# Fitting a minibinder to a putative pre-16S rRNA nuclease

Let's begin with a tryptophan. It sits on a loop of our target, a putative pre-16S rRNA nuclease from Coprothermobacter, just before a strand carrying a phenylalanine and a proline. Facing it is a helical minibinder of 77 residues. Every structure and every effect on binding here comes from computation, not experiment.

Here is the target: MIVAVDFGLKRIGMARSDDSETWAFPHKTLEGNDLETKLIIELKKIGPRVVVLGLPRNMDGTEGEMAVAVRALGQRLEDVGFTVDFWDERLTSRLVSRQDPRSLKKAIKDKGKVDLMSAVLILQEYINARRRTNEPQ

And our starting binder: NEILEEIRIELFEYVEEVYDDEEDREVLKEFIEENLEEIFRKFKSLSDDDMSEAEFLEYFILAFYFHIERYKERRNQ

A model of the two together, with the target as the first chain:
């Protein structure tokens, strides 16, 4: 099972896969104080094989303060015992913005659901990419 | 199953409302028919939290809208 995290300073979106690692599903939006502590608690409850962190980059490919925070979070999760991988959010952001049907757009515009469905997209793109690299390996 | 039928009806209505191309509509309705029960069963098996029934259905529908759009995208490539 894989969990994806869309990390933010005010909210964290979480998605989880089914056991066959085929379909991404929304899990939870974390809000309020002590977001990292809440995240670790949720991750321990789920027990994922891999935690995927969305890595935000500027459109020119440079990394800013948020990317530094995400990488630091990744290190802290590894210190606790999780296996961490990163996913470049530029790929997921471009696909979502180009393929936004009316109803999905409305759902994404809800602040809690924006982070949640961003995590779902990160997770599904990660799953799809892993399936291509795992085929006759 | 009465709930799966209600969801199928809603997803079919979504496809009719959101997608204008008739071939896309036909293909996306087929995708719904082929995958609804599996995806529902898999998501339900993950719901071991204190998620309410209303929240479960909202998240399931949002997830399914997402997978419909992703399927359309891959088919058009």

The binder's second helix lies against the target's W23 and F25, while its third runs from P26 across the helix bearing K113 and Q124. Each round makes replacements in the baseline, the best design so far.

## Round 1: Y14G/E17D

Our note on Y14G/E17D reads: probably a worse binder, by prediction. Both positions are in the binder's first helix. Y14 only grazes the target's S103 and L104, and glycine loses even that. D17 turns a faint contact with the target's R102 into a salt bridge, but glycine and aspartate are both poor helix formers, which may outweigh the gain.

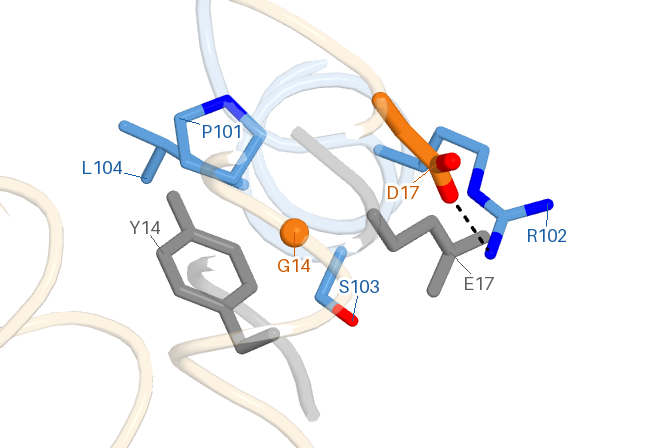
Y14G/E17D near target residues P101 to L104, with old side chains gray, new ones orange and the target's residues blue. In every panel, a dashed line is a polar contact in that particular model; the text follows the consensus of the predictions, so the two can differ.

## Round 2: Y14Q/I39Y

As long as Y14Q/I39Y is included, the binder is predicted to underperform the baseline. Q14 slips off the target. In the second helix, Y39 keeps isoleucine's contacts with the target's W23 and F25 and adds a hydrogen bond to the A24 backbone. Elsewhere, binder F43 gains P26, but L46 loses D18 and F66 loses M117, so a local gain may cost packing farther away.

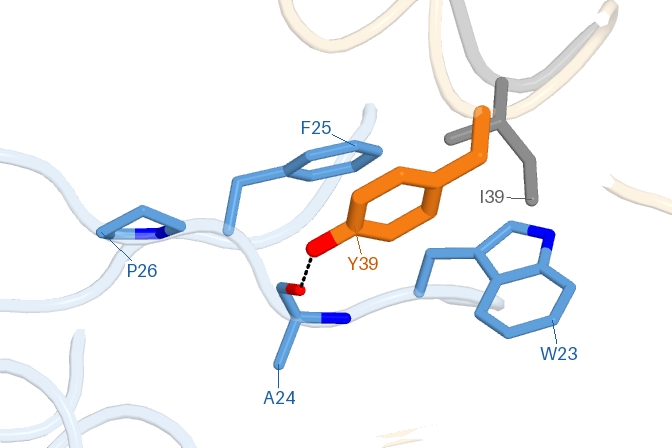
I39Y beside the target's W23, A24, F25 and P26.

## Round 3: E17W/F43V

With E17W/F43V in place, the binder falls far below the baseline in predicted binding, and no reliable pose emerges. E17 only brushes the target's R102, whereas F43, in the second helix, rests on F25. Valine may be too short to replace that ring, though the bulky tryptophan could also contribute.

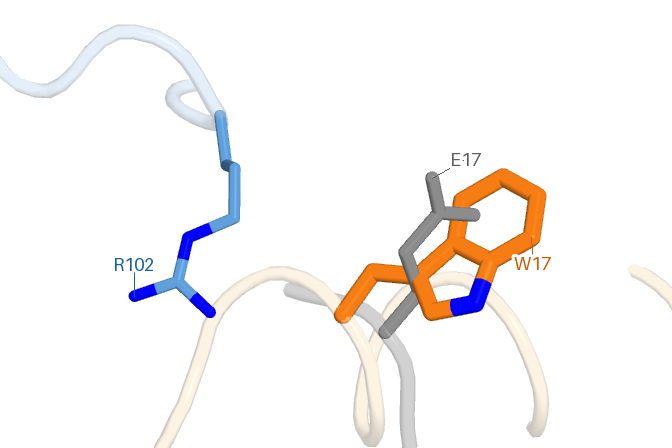
E17W with the target's R102.

## Round 4: E58P/E73Y

For E58P/E73Y, the computed verdict is a much worse binder, with no trustworthy placement. Both sit in the third helix, where E73 has no lasting target contact and E58 forms a salt bridge with the target's K113. Proline removes that charge and may distort the helix too.

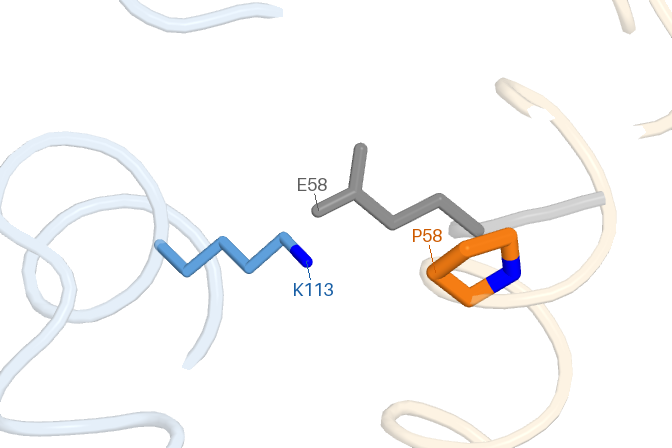
E58P with the target's K113.

## Round 5: V18L/L46P

While it carries V18L/L46P, the binder is expected to trail the baseline. Binder position 18 stays on the fringe of the interface. L46, however, covers the target's R16, D18 and F25, and proline gives all of that up. A new salt bridge from binder D50 to target K28 apparently cannot compensate.

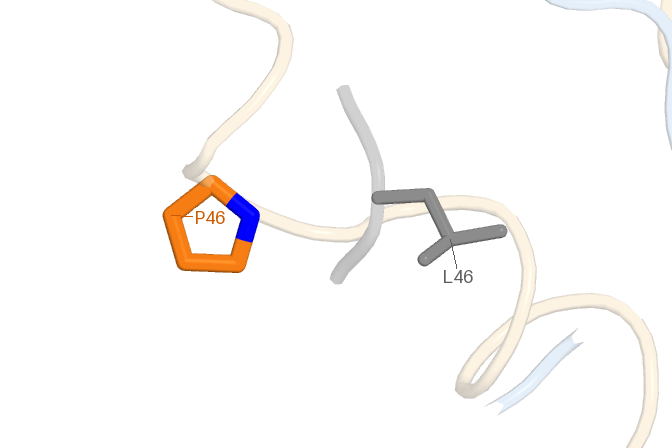
L46P, with the old binder laid onto the new pose.

## Round 6: H67N/E69D

Put in H67N/E69D, and predicted binding drops far below the baseline, leaving the pose uncertain. In the third helix, E69 hardly reaches the target's D100. H67 is more involved: it packs against W23 and Q124 and hydrogen-bonds to the A24 backbone. Asparagine can make hydrogen bonds too, but may lack the reach and ring surface needed here.

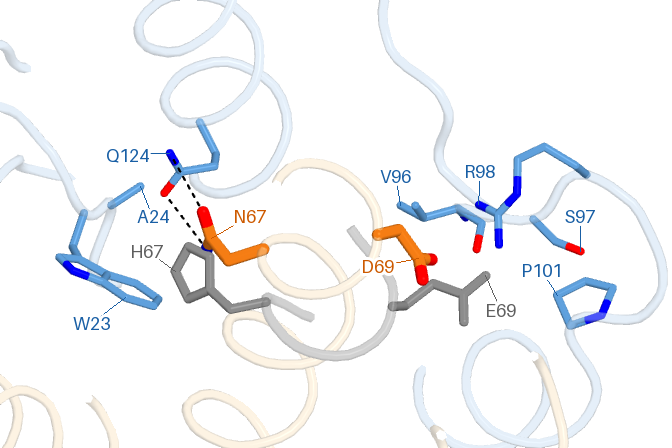
H67N/E69D with target residues including W23, A24, P101 and Q124.

## Round 7: F43D/E73Q

We mark F43D/E73Q as probably a much weaker binder in the model. D43 still touches the target's F25, and Q73 just reaches L95 and R98. But the pose moves: binder K42 loses its hydrogen bond to S20, L62 leaves K113, and A63 leaves P26. A small, charged side chain seems a poor partner for F25.

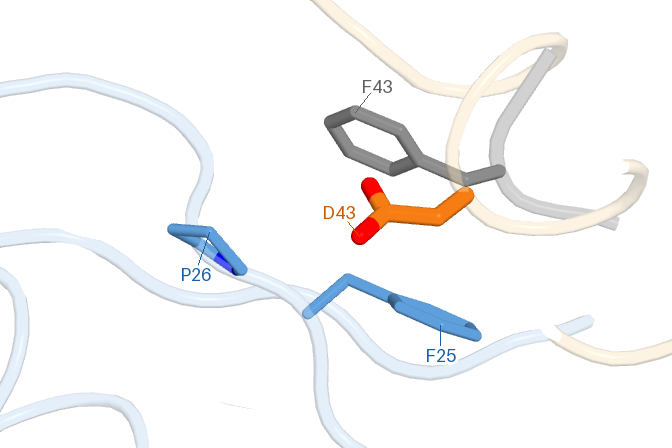
F43D beside the target's F25 and P26.

## Round 8: L46W/D49T

So long as L46W/D49T is present, the binder is predicted to lag far behind the baseline, and it finds no convincing pose. D49 lies in a binder loop with no stable target contact. That makes L46 the likelier explanation, since tryptophan may be too large for its place against the target's R16, D18 and F25.

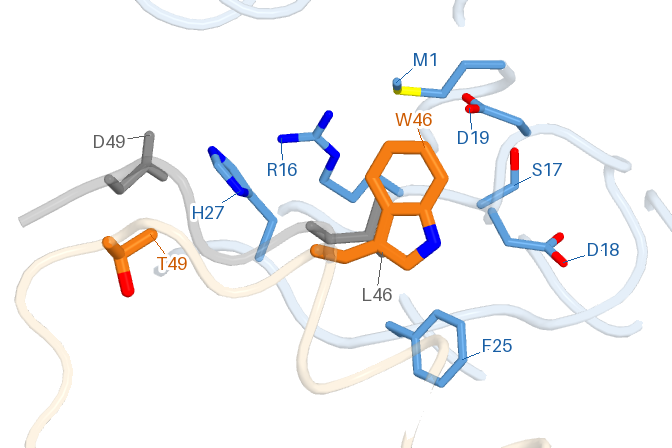
L46W/D49T with target residues including R16, D18 and F25.

## Round 9: F43H/D49P

With F43H/D49P, the modelled binder substantially underperforms the baseline. Loop position 49 remains off the target. H43 touches both F25 and P26, and binder F66 gains E125, yet the K42–S20, A63–P26 and F66–M117 contacts between binder and target disappear. Histidine's smaller, more polar ring may not substitute for phenylalanine's.

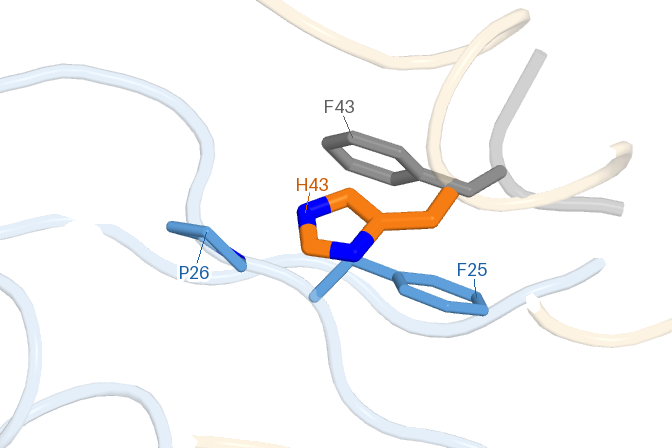
F43H against the target's F25 and P26.

## Round 10: F31E/E73S

The computed label on F31E/E73S is a far poorer binder, whose position cannot be pinned down. E73 has no persistent contact to lose, but F31, in the second helix, leans on the target's W23. Trading that aromatic partner for a charge plausibly explains the drop.

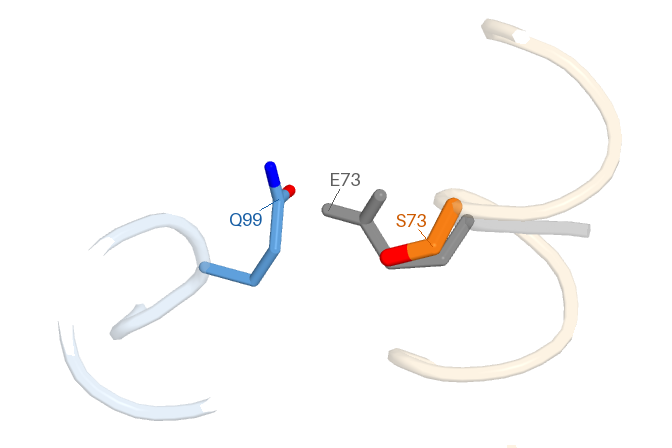
E73S near the target's Q99, with the variant laid onto the earlier design's pose.

## Round 11: F43L/L62I

As long as F43L/L62I is included, we expect binding far below the baseline, with no dependable pose. Notice that both replacements stay hydrophobic. Leucine lacks the flat ring that F43 offers the target's F25, and isoleucine branches closer to the backbone than L62, which lies against K113. Shape may matter at either position.

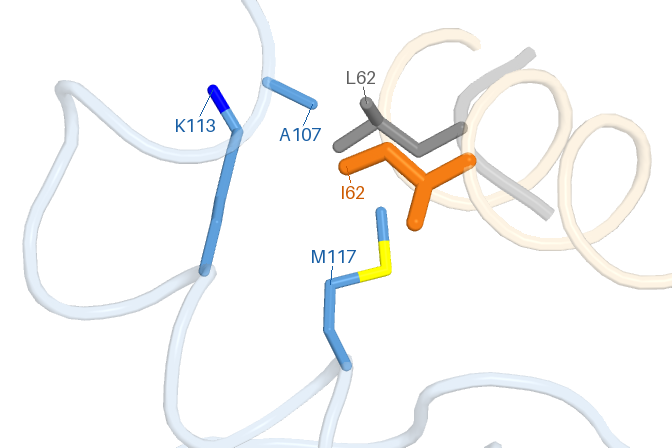
L62I with the target's A107, K113 and M117.

## Round 12: F43N/L62R

Once F43N/L62R is in place, the binder is predicted to do far worse than the baseline, again without a credible pose. Asparagine takes the ring away from the target's F25, while arginine would bring a positive charge toward K113. Either could be responsible.

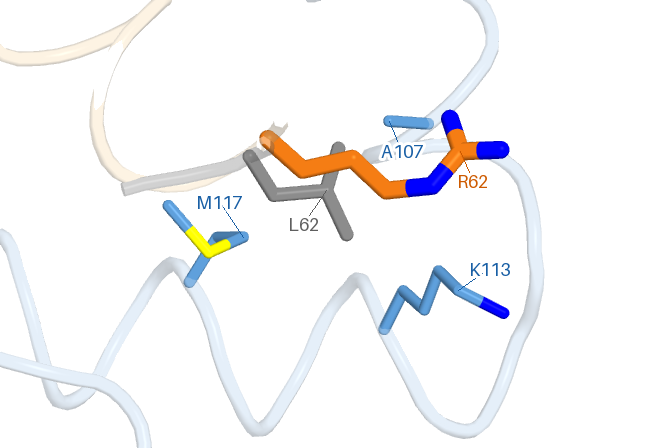
L62R near the target's A107, K113 and M117, with the variant laid onto the earlier design's pose.

## Round 13: Y59D/F66V

Our note on Y59D/F66V reads: probably a better binder, by prediction. In the third helix, D59 gives up tyrosine's contact with the target's L116, keeps P26, and forms a salt bridge with K113. Binder E58 switches from K113 to K111, so each lysine now has an acidic partner. V66 keeps V120 and L121 while releasing M117 and Q124. Binder F43 gains P26, and L46 loses R16.

Better charge pairing and a less crowded fit may both help, though we cannot separate them. This design becomes the baseline.

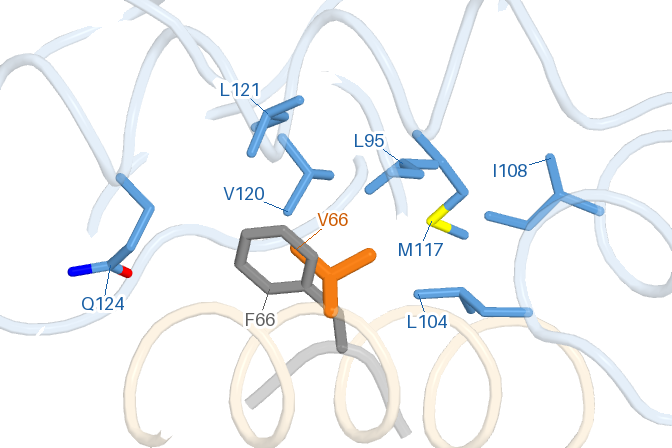
F66V with target residues including M117, V120, L121 and Q124.

## Round 14: V66W/H67V

While V66W/H67V is included, the binder is predicted to fall well short of the new baseline, and its pose is unresolved. Tryptophan may crowd the target's V120 and L121. Valine, meanwhile, cannot make the side-chain hydrogen bonds that H67 now forms with the A24 backbone and Q124.

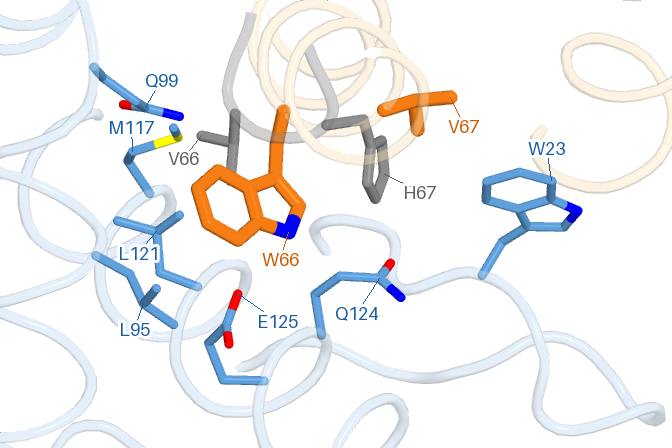
V66W/H67V with target residues including W23, M117, L121 and Q124.

## Round 15: N35F/K42R

With N35F/K42R in place, the binder underperforms the baseline in the prediction. In the second helix, position 35 moves from the target's W23 to F25. K42 has a salt bridge to D18 and a hydrogen bond to S20; arginine loses both and lands near R16, a like charge.

The pose shifts, and despite new contacts from binder E34, E38 and D59, I39 loses W23 and F25, and F43 loses F25. Keeping the charge evidently need not keep the geometry.

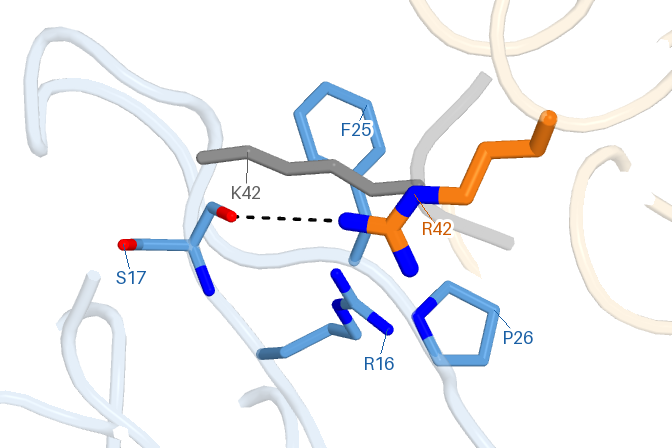
K42R near the target's R16, S17, F25 and P26, with the old binder laid onto the new pose.

## Round 16: F43Y/E69D

For F43Y/E69D, the computed verdict is a better binder, and we carry both forward. Y43 preserves the six-membered ring and its contacts with the target's F25 and P26. D69 touches L104, where glutamate had no steady partner. We cannot credit either alone, but E69D also appears in round 6, which points toward H67N as the trouble there, albeit on a different baseline.

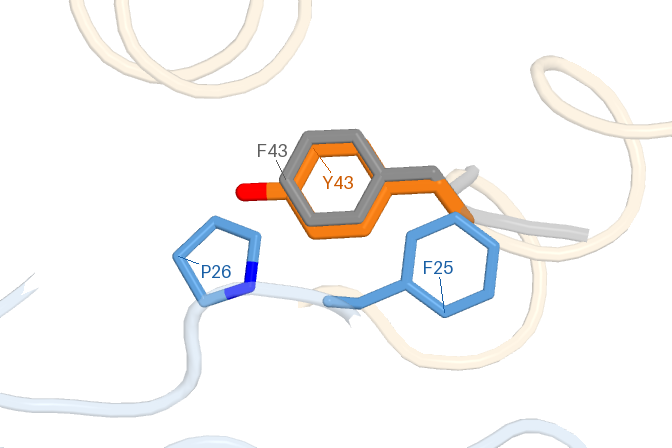
F43Y against the target's F25 and P26.

## What this target wants

The best design carries F43Y/Y59D/F66V/E69D. It is predicted to bind far better than the start, with a confidently modelled interface.

Here is its sequence: NEILEEIRIELFEYVEEVYDDEEDREVLKEFIEENLEEIFRKYKSLSDDDMSEAEFLEDFILAFYVHIDRYKERRNQ

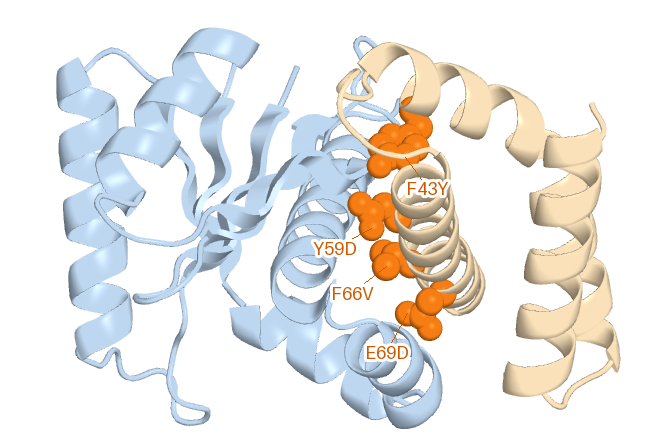
The whole final complex, with the target pale blue, the binder pale orange and side chains that differ from the start as orange spheres.

Since replacements come in pairs, these lessons are inferences. The predictions favor hydrophobic cover for the target's W23 and F25, supplied by binder F31, I39, L46 and a phenylalanine or tyrosine at 43. They favor binder K42 paired with the target's D18 and S20, and H67 hydrogen-bonded to A24 and Q124.

Along the target's helical face, they favor acids at binder positions 58 and 59 for K111 and K113, leucine at 62, and a compact valine at 66 against V120 and L121. Binder D69 meets L104, and the untested R70 pairs with E125.

The predictions discourage smaller side chains at binder positions 43 and 67, tryptophan at 46 or 66, charge at 31, arginine at 42, and proline in the contacting helices. They also warn against trusting a new contact that comes at the expense of the surrounding packing.